The starting design was a helical minibinder of 66 residues, which lay against a YopX protein domain-containing protein through its first two helices and the loop between them.

Target sequence: MSEINFKAKRIRADEWIDCNPIKPNEVFHNPNIGVINKCSIDLNTICKSTGAQDCDGTPIYEHDLLRCKRTDSIFEVVWNQGNTSFSLVNTECPVLYPTNTLGRMLHNRHLKVVGNKFDKKGGSK

Starting binder sequence: SRERDRRQARSALRELRAIANGEDDFSAYATPSERKRVARQLISILREAGMYNPSTAELVRRFLSN

Predicted starting complex, target first:
């Protein structure tokens, strides 16, 4: 993938927009709203690219949900400041993998992107 | 909350079994002191869910030794 560093959701839409960093000459009047390519985005949904890909070659972003084929566990991609790296948290049992890195998990498992933390669930909430 | 406790325990056991079978053990890679802390938390989770027994205790022991 070329220089796409983030993705974010459009305001009031369930639509992801790939973005470069927000340019300085764009004016923002609401701290939770930005503008990328003339589309208003929710700044709280900005997800940094990890630079890694899942088992199918899909780019992985911060807060993506990865399903493990063998265990059916769903992991969330999170930044771990303690290790200065992206790590995974088991969404059902967060205590089990507090120190796992994304790189180790991708090396040892078949993980597939199945969504993102900021996606709407099937029955809107 | 008891159903939440059971879901958490079942998720932990699925991962611990994969580690015990040698299928996905690198996901638990950490320093020995971190594994001790995590194991204590896992035991608490299993006890609160009513799922701590000799079989599941062995899975936690294998996690510590990995």
């Amino acid at each position: 993938m070329s220089e796409i560093n983030f993705k974010a959701k459009r305001i009031r839409a369930d639509e992801w927009i790939d973005c470069n960093p927000i340019k300085p000459n764009e004016v923002f009047h609401n701290p939770n709203i930005g503008v990328i390519n003339k589309c208003s985005i929710d700044l709280n949904t900005i997800c940094k690219s990890t630079g890694a890909q899942d088992c199918d070659g899909t780019p992985i972003y911060e807060h993506d949900l990865l399903r493990c084929k063998r265990t059916d566990s769903i992991f969330e991609v999170v930044w771990n400041q303690g290790n200065t790296s992206f790590s995974l948290v088991n969404t059902e049992c967060p205590v089990l993998y507090p120190t796992n890195t994304l790189g180790r998990m991708l090396h040892n498992r078949h993980l597939k992107v199945v969504g993102n933390k900021f996606d709407k669930k099937g029955g809107s909430k | 909350s008891r159903e939440r406790d059971r879901r958490q325990a079942r998720s932990a056991l699925r991962e611990l079994r994969a580690i015990a079978n040698g299928e996905d053990d690198f996901s638990a890679y950490a320093t020995p002191s971190e594994r001790k802390r995590v194991a204590r938390q896992l035991i608490s989770i299993l006890r609160e869910a009513g799922m701590y027994n000799p079989s599941t205790a062995e899975l936690v022991r294998r996690f510590l030794s990995n």

All structures were computed, and the changes in binding are predictions that have not been tested by experiment.

On the binder's first helix, Glu15 hydrogen-bonded to target Thr71 and Ser73 and formed a salt bridge with target Arg109. Nearby, binder Gln8 rested on target Cys93, while binder Ser11 and Arg14 hydrogen-bonded to target Asn90 and the Thr71 backbone, respectively. In the binder's loop, Glu23, Asp24 and Tyr29 met the target's Arg70, Arg109 and Arg104, and the second helix covered target Val95, Leu96 and Thr99. Each mutant was made from, and compared with, the best design so far, termed the reference.

Once E15V and Y29S were introduced, the design became a far weaker predicted binder. Valine could not reproduce the hydrogen bonds or salt bridge of binder Glu15, and serine lacked the ring that had leaned on target Arg104. The mutant could not be placed reliably on the target, and either loss may have been responsible.

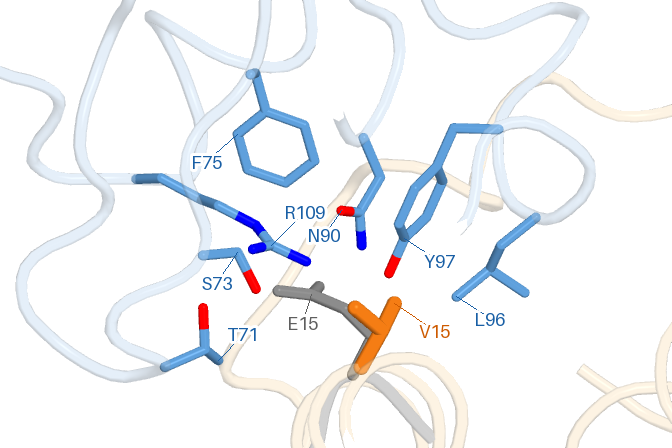
E15V laid onto the reference pose near target Thr71, Ser73 and Arg109, with the old side chain gray, the new one orange and target residues blue. These views use one predicted model apiece and draw its polar contacts as dashes; the text goes by what most predictions agree on, which may be fewer bonds.

In the mutant carrying A30K and E34S, the binder's modelled hold on the target was weaker. Binder Glu34 had packed against target Thr99, which binder Ala30 also grazed. Neither replacement kept a steady contact, suggesting that this edge of the interface had loosened.

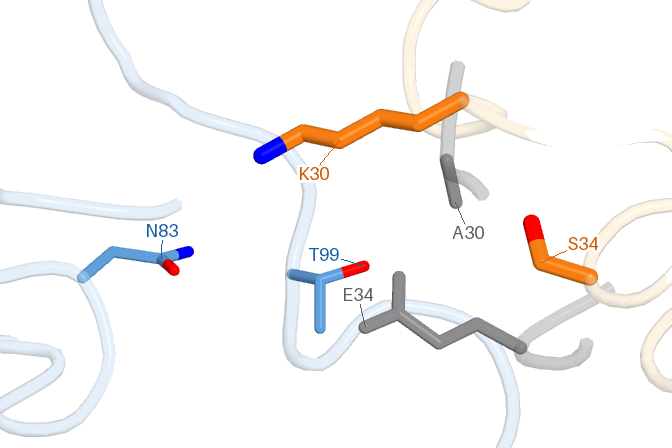
E34S and A30K, with target Asn83 and Thr99.

The model suggested that E15L, D24Y and Q41F left affinity far lower than before. No dependable pose emerged, so it was unclear whether phenylalanine could take over the contact with target Val95. Both acidic partners of target Arg109 had been replaced by neutral side chains, which plausibly left its positive charge uncompensated.

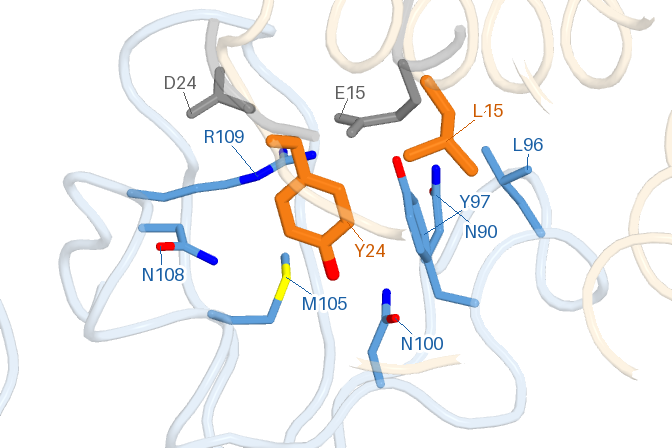
E15L and D24Y laid onto the reference pose, with target Leu96, Asn108 and Arg109.

With E15I, V38A and L42V in place, predicted binding became far weaker, and the binder's position was uncertain. Isoleucine offered no polar group to target Thr71, Ser73 or Arg109, while the other edits shortened hydrophobic side chains facing target Val95 and Leu96. Both helices may therefore have lost support.

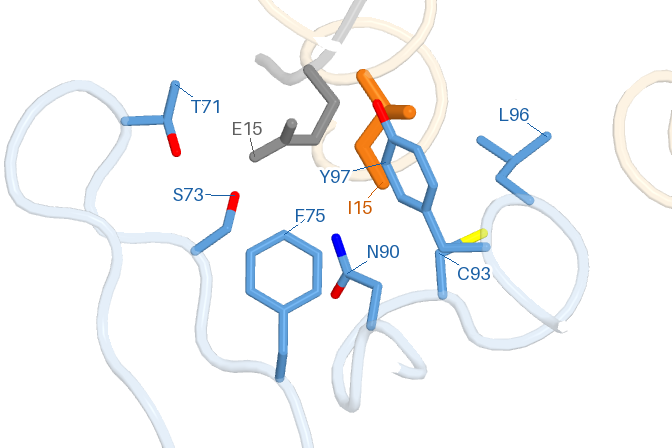
E15I, with target Thr71, Ser73 and Phe75.

In the E15Q and D24Y mutant, the computed hold was far weaker, again without a reliable pose. Glutamine retains the size of glutamate and can still hydrogen-bond, so the result pointed to a need for negative charge beside target Arg109. It did not distinguish the contribution of binder Glu15 from that of Asp24.

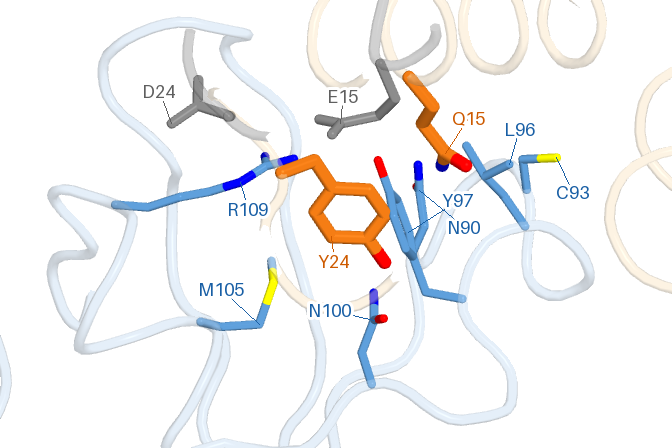
E15Q and D24Y laid onto the reference pose, with target Leu96, Met105 and Arg109.

The model indicated that Q41T and L42F raised affinity. Binder Thr41 packed against both Val95 and Leu96 of the target, where glutamine had engaged only Val95, and binder Phe42 kept the contact with target Leu96. The threonine methyl group and the larger ring probably suited this nonpolar patch, although their effects were not separated. Both edits entered the reference.

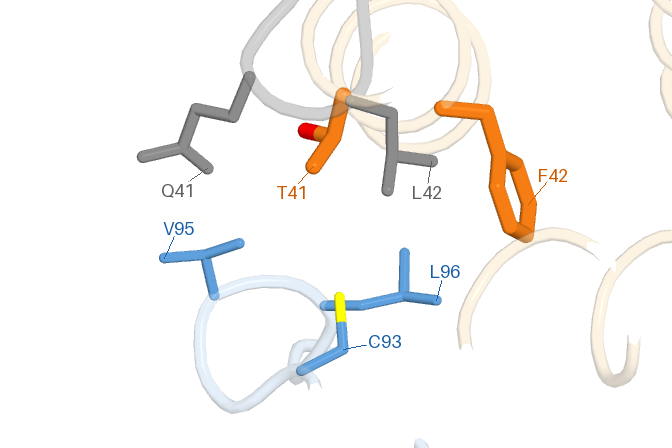
Q41T and L42F, with target Cys93, Val95 and Leu96.

Once S11H and I45M were added, the design became a much weaker binder in the prediction, with no trustworthy placement. A bulky histidine may not have fitted where the small hydroxyl of binder Ser11 had bonded to target Asn90. Methionine also substituted a flexible chain for the branched one that had lain against target Val95.

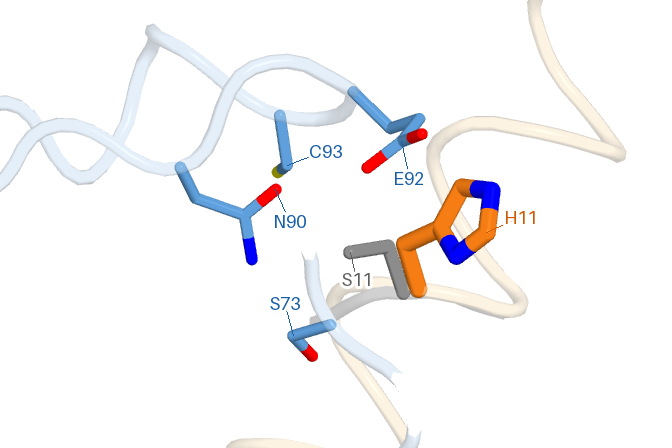
S11H, with target Ser73, Asn90 and Glu92.

In the mutant combining R7Y, Q8H and F42W, the predicted hold was far weaker. Binder Tyr7 gained a hydrogen bond to target Glu92, and binder His8 exchanged packing on target Cys93 for packing and a backbone hydrogen bond at that same glutamate. Binder Trp42 still met target Leu96. These contacts did not explain so large a decline.

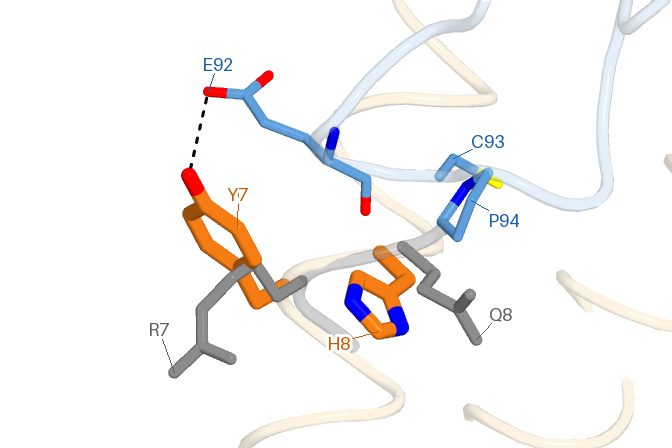
Q8H and R7Y, with target Glu92, Cys93 and Pro94.

According to the model, S11V and R14G lowered affinity. The hydrogen bonds to target Asn90 and the Thr71 backbone disappeared, and binder Ile45 came away from target Val95. New contacts from binder Val11 and Gln8 to target Glu92 apparently did not compensate. Glycine, which favors helices poorly, may also have destabilized the first helix.

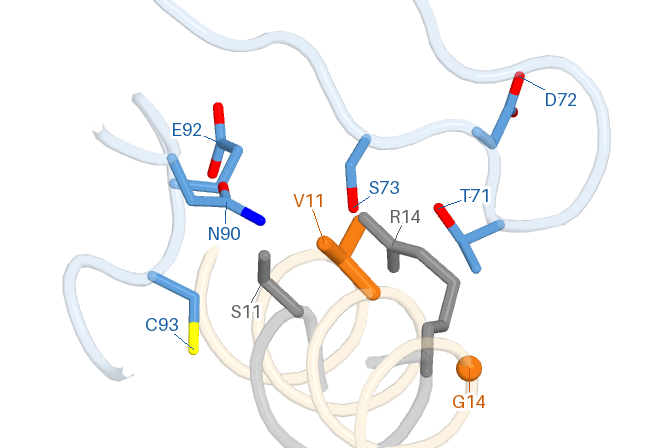
S11V and R14G, with target Thr71, Asn90 and Glu92.

After Q8F and F42L were introduced, expected binding became far weaker, and no pose could be assigned with confidence. The first edit put an aromatic ring where glutamine had rested on target Cys93, and the second restored the original leucine opposite target Leu96. Because the starting design had accommodated that leucine, the ring was the likelier cause, though it was not tested alone.

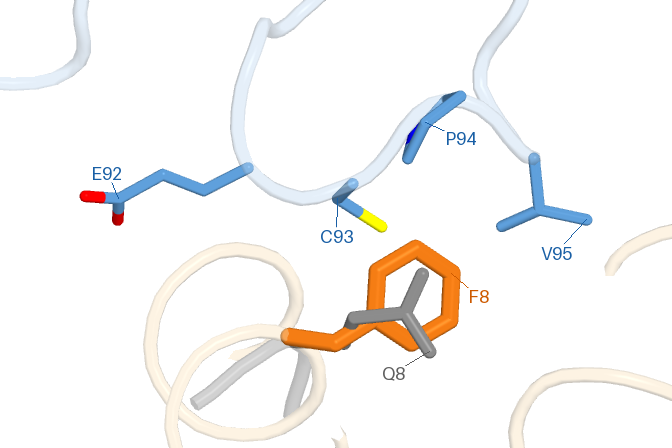
Q8F, with target Glu92, Cys93 and Pro94.

In the A18L, E34Q and V38I mutant, the modelled hold was stronger. Binder Ala18 had scarcely reached the target, whereas Leu18 packed against target Arg70 and Arg109, although binder Glu23 lost its packing on the former. Arginine has a nonpolar stem that leucine can cover, which may account for the gain. Binder Gln34 and Ile38 made only glancing contacts but could also have contributed. All three edits were carried forward.

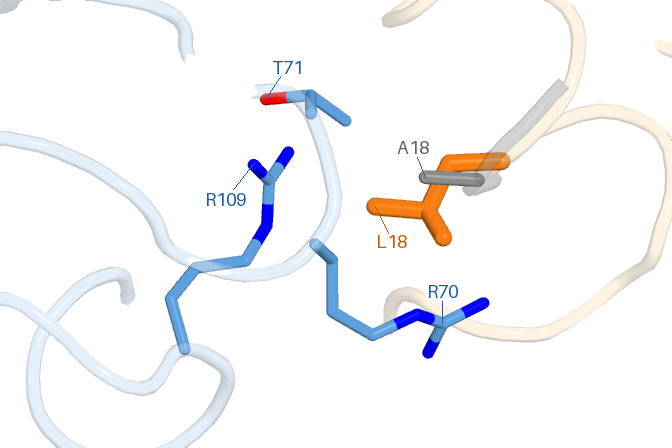
A18L, with target Arg70, Thr71 and Arg109.

The model suggested that Q8A, F26L and S27V left affinity far below that of the new reference. Binder Ala8 only brushed target Cys93, and binder residue 26 moved from target Leu96 and Thr99 to Asn100, Arg104 and Met105. Binder residue 27 remained out of steady contact. Salt bridges from binder Arg7 to target Glu92 and from binder Asp24 to target Arg104 were lost, which may have outweighed the packing gained elsewhere.

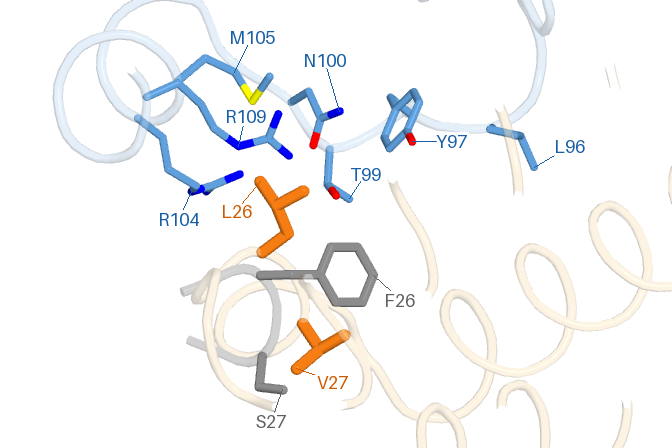
F26L and S27V, with target Leu96, Thr99, Arg104 and Met105.

With I19F and A30L introduced, the design became a weaker predicted binder. Binder Ile19 had packed against target Leu96, but phenylalanine merely skimmed target Arg109, and binder Leu30 engaged target Thr99 no better than alanine had. The salt bridge between binder Asp24 and target Arg104 also disappeared, so the added bulk seemed to disturb contacts without replacing them.

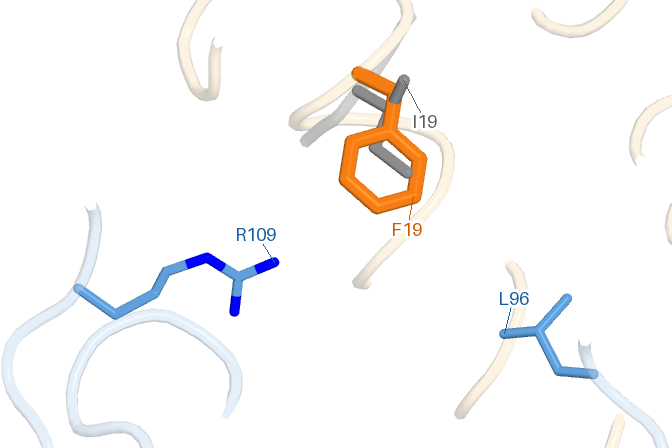
I19F, with target Leu96 and Arg109.

In the mutant bearing R6E, F26L and S65A, the computed hold was weaker. Binder Leu26 kept only faint contact with target Leu96, Thr99 and Arg104, in place of the phenylalanine's packing on the first two. Binder positions 6 and 65 had no lasting target contact before or after, but an indirect effect through charge or helix stability remained possible.

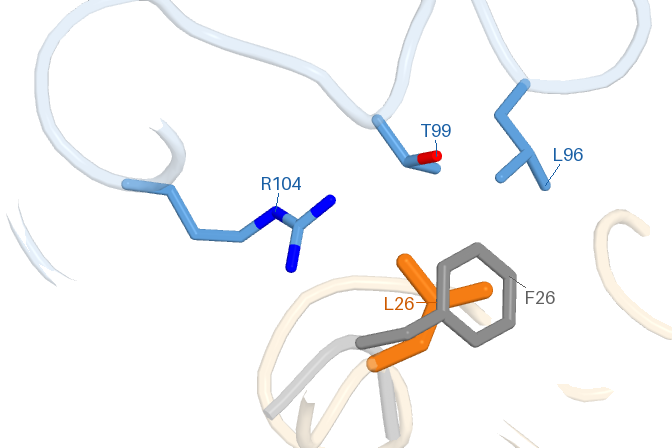
F26L, with target Leu96, Thr99 and Arg104.

The model indicated that Q8W and E23Q reduced affinity. Binder Trp8 spread across target Glu92, Cys93 and Pro94 and bonded to the Glu92 backbone, while binder Arg14 gained a salt bridge to that residue. At binder position 23, however, the salt bridge with target Arg70 gave way to a hydrogen bond and packing. The lost charge, or a cost of accommodating tryptophan, may have outweighed the broader contact.

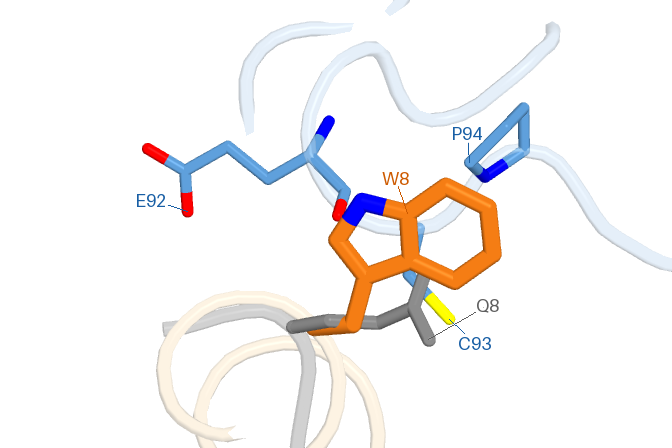
Q8W, with target Glu92, Cys93 and Pro94.

Once F26L and I45T were introduced, the design became a tighter predicted binder and replaced the reference. Binder residue 26 left target Leu96 and Thr99 to settle on Arg104, while binder Thr45 only grazed target Cys93. Binder Glu15 gained packing on target Phe75, and binder Asp24 gained a hydrogen bond to target Asn108 and packing on Arg109, although binder Phe42 lost its packing on target Leu96. Since F26L had also appeared in poorer mutants, the benefit may have come from I45T or from a shift that the pair allowed together.

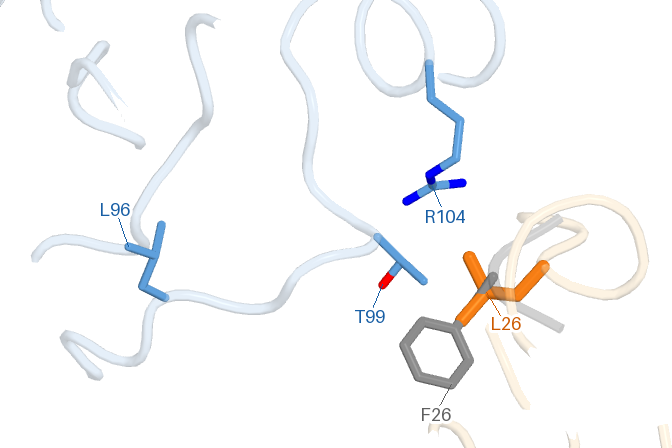
F26L, with target Leu96, Thr99 and Arg104.

In the D24S and R37L mutant, the predicted hold was far weaker. Binder Asp24 had formed salt bridges with target Arg104 and Arg109 and a hydrogen bond with Asn108, whereas serine hardly reached Arg109. Binder residue 37 lost a marginal contact with target Pro98. Although binder Asp25 picked up target Arg104 and Asn108, binder Leu26 slipped off that arginine, and binder Ile38 and Thr41 left target Tyr97. Removal of the carboxylate was the most plausible cause.

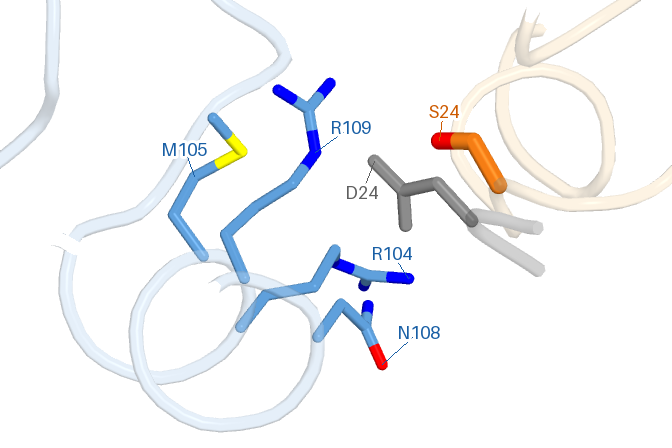
D24S, with target Arg104, Asn108 and Arg109.

The best design overall was the reference carrying A18L, F26L, E34Q, V38I, Q41T, L42F and I45T. It was predicted to bind far better than the starting design, and its interface was modelled with confidence.

Final binder sequence: SRERDRRQARSALRELRLIANGEDDLSAYATPSQRKRIARTFISTLREAGMYNPSTAELVRRFLSN

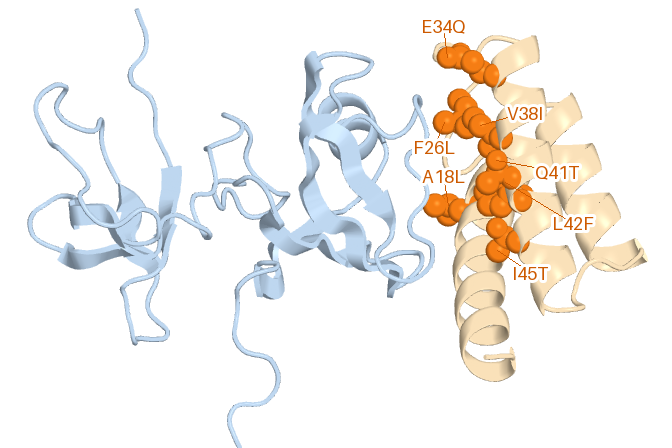
The whole final complex, with the target pale blue, the binder pale orange and side chains that differ from the start as orange spheres.

Taken together, the predictions favored a binder that met the target's arginines with acidic side chains: Glu15 facing target Arg109 and the hydroxyls of Thr71 and Ser73, Asp24 bridging target Arg104 and Arg109, and Glu23 opposite target Arg70. Leucines at binder positions 18 and 26 supplied nonpolar packing against the same arginines. On the first helix, the favored design kept Gln8 against target Cys93, a small Ser11 bonded to target Asn90, and Arg14 reaching the backbone of target Thr71. On the second, the compact, branched Ile38 and Thr41 covered target Tyr97 and Val95, accompanied by binder Phe42 and Thr45, whose direct roles were less clear.

The predictions disfavored mutants that neutralized the acidic positions, replaced binder Ser11, put alanine at position 8 or placed aromatic rings at positions 8 or 19, and added contacts around target Glu92 did not signal improvement. Because every mutant combined several edits, these preferences for individual positions remain inferences.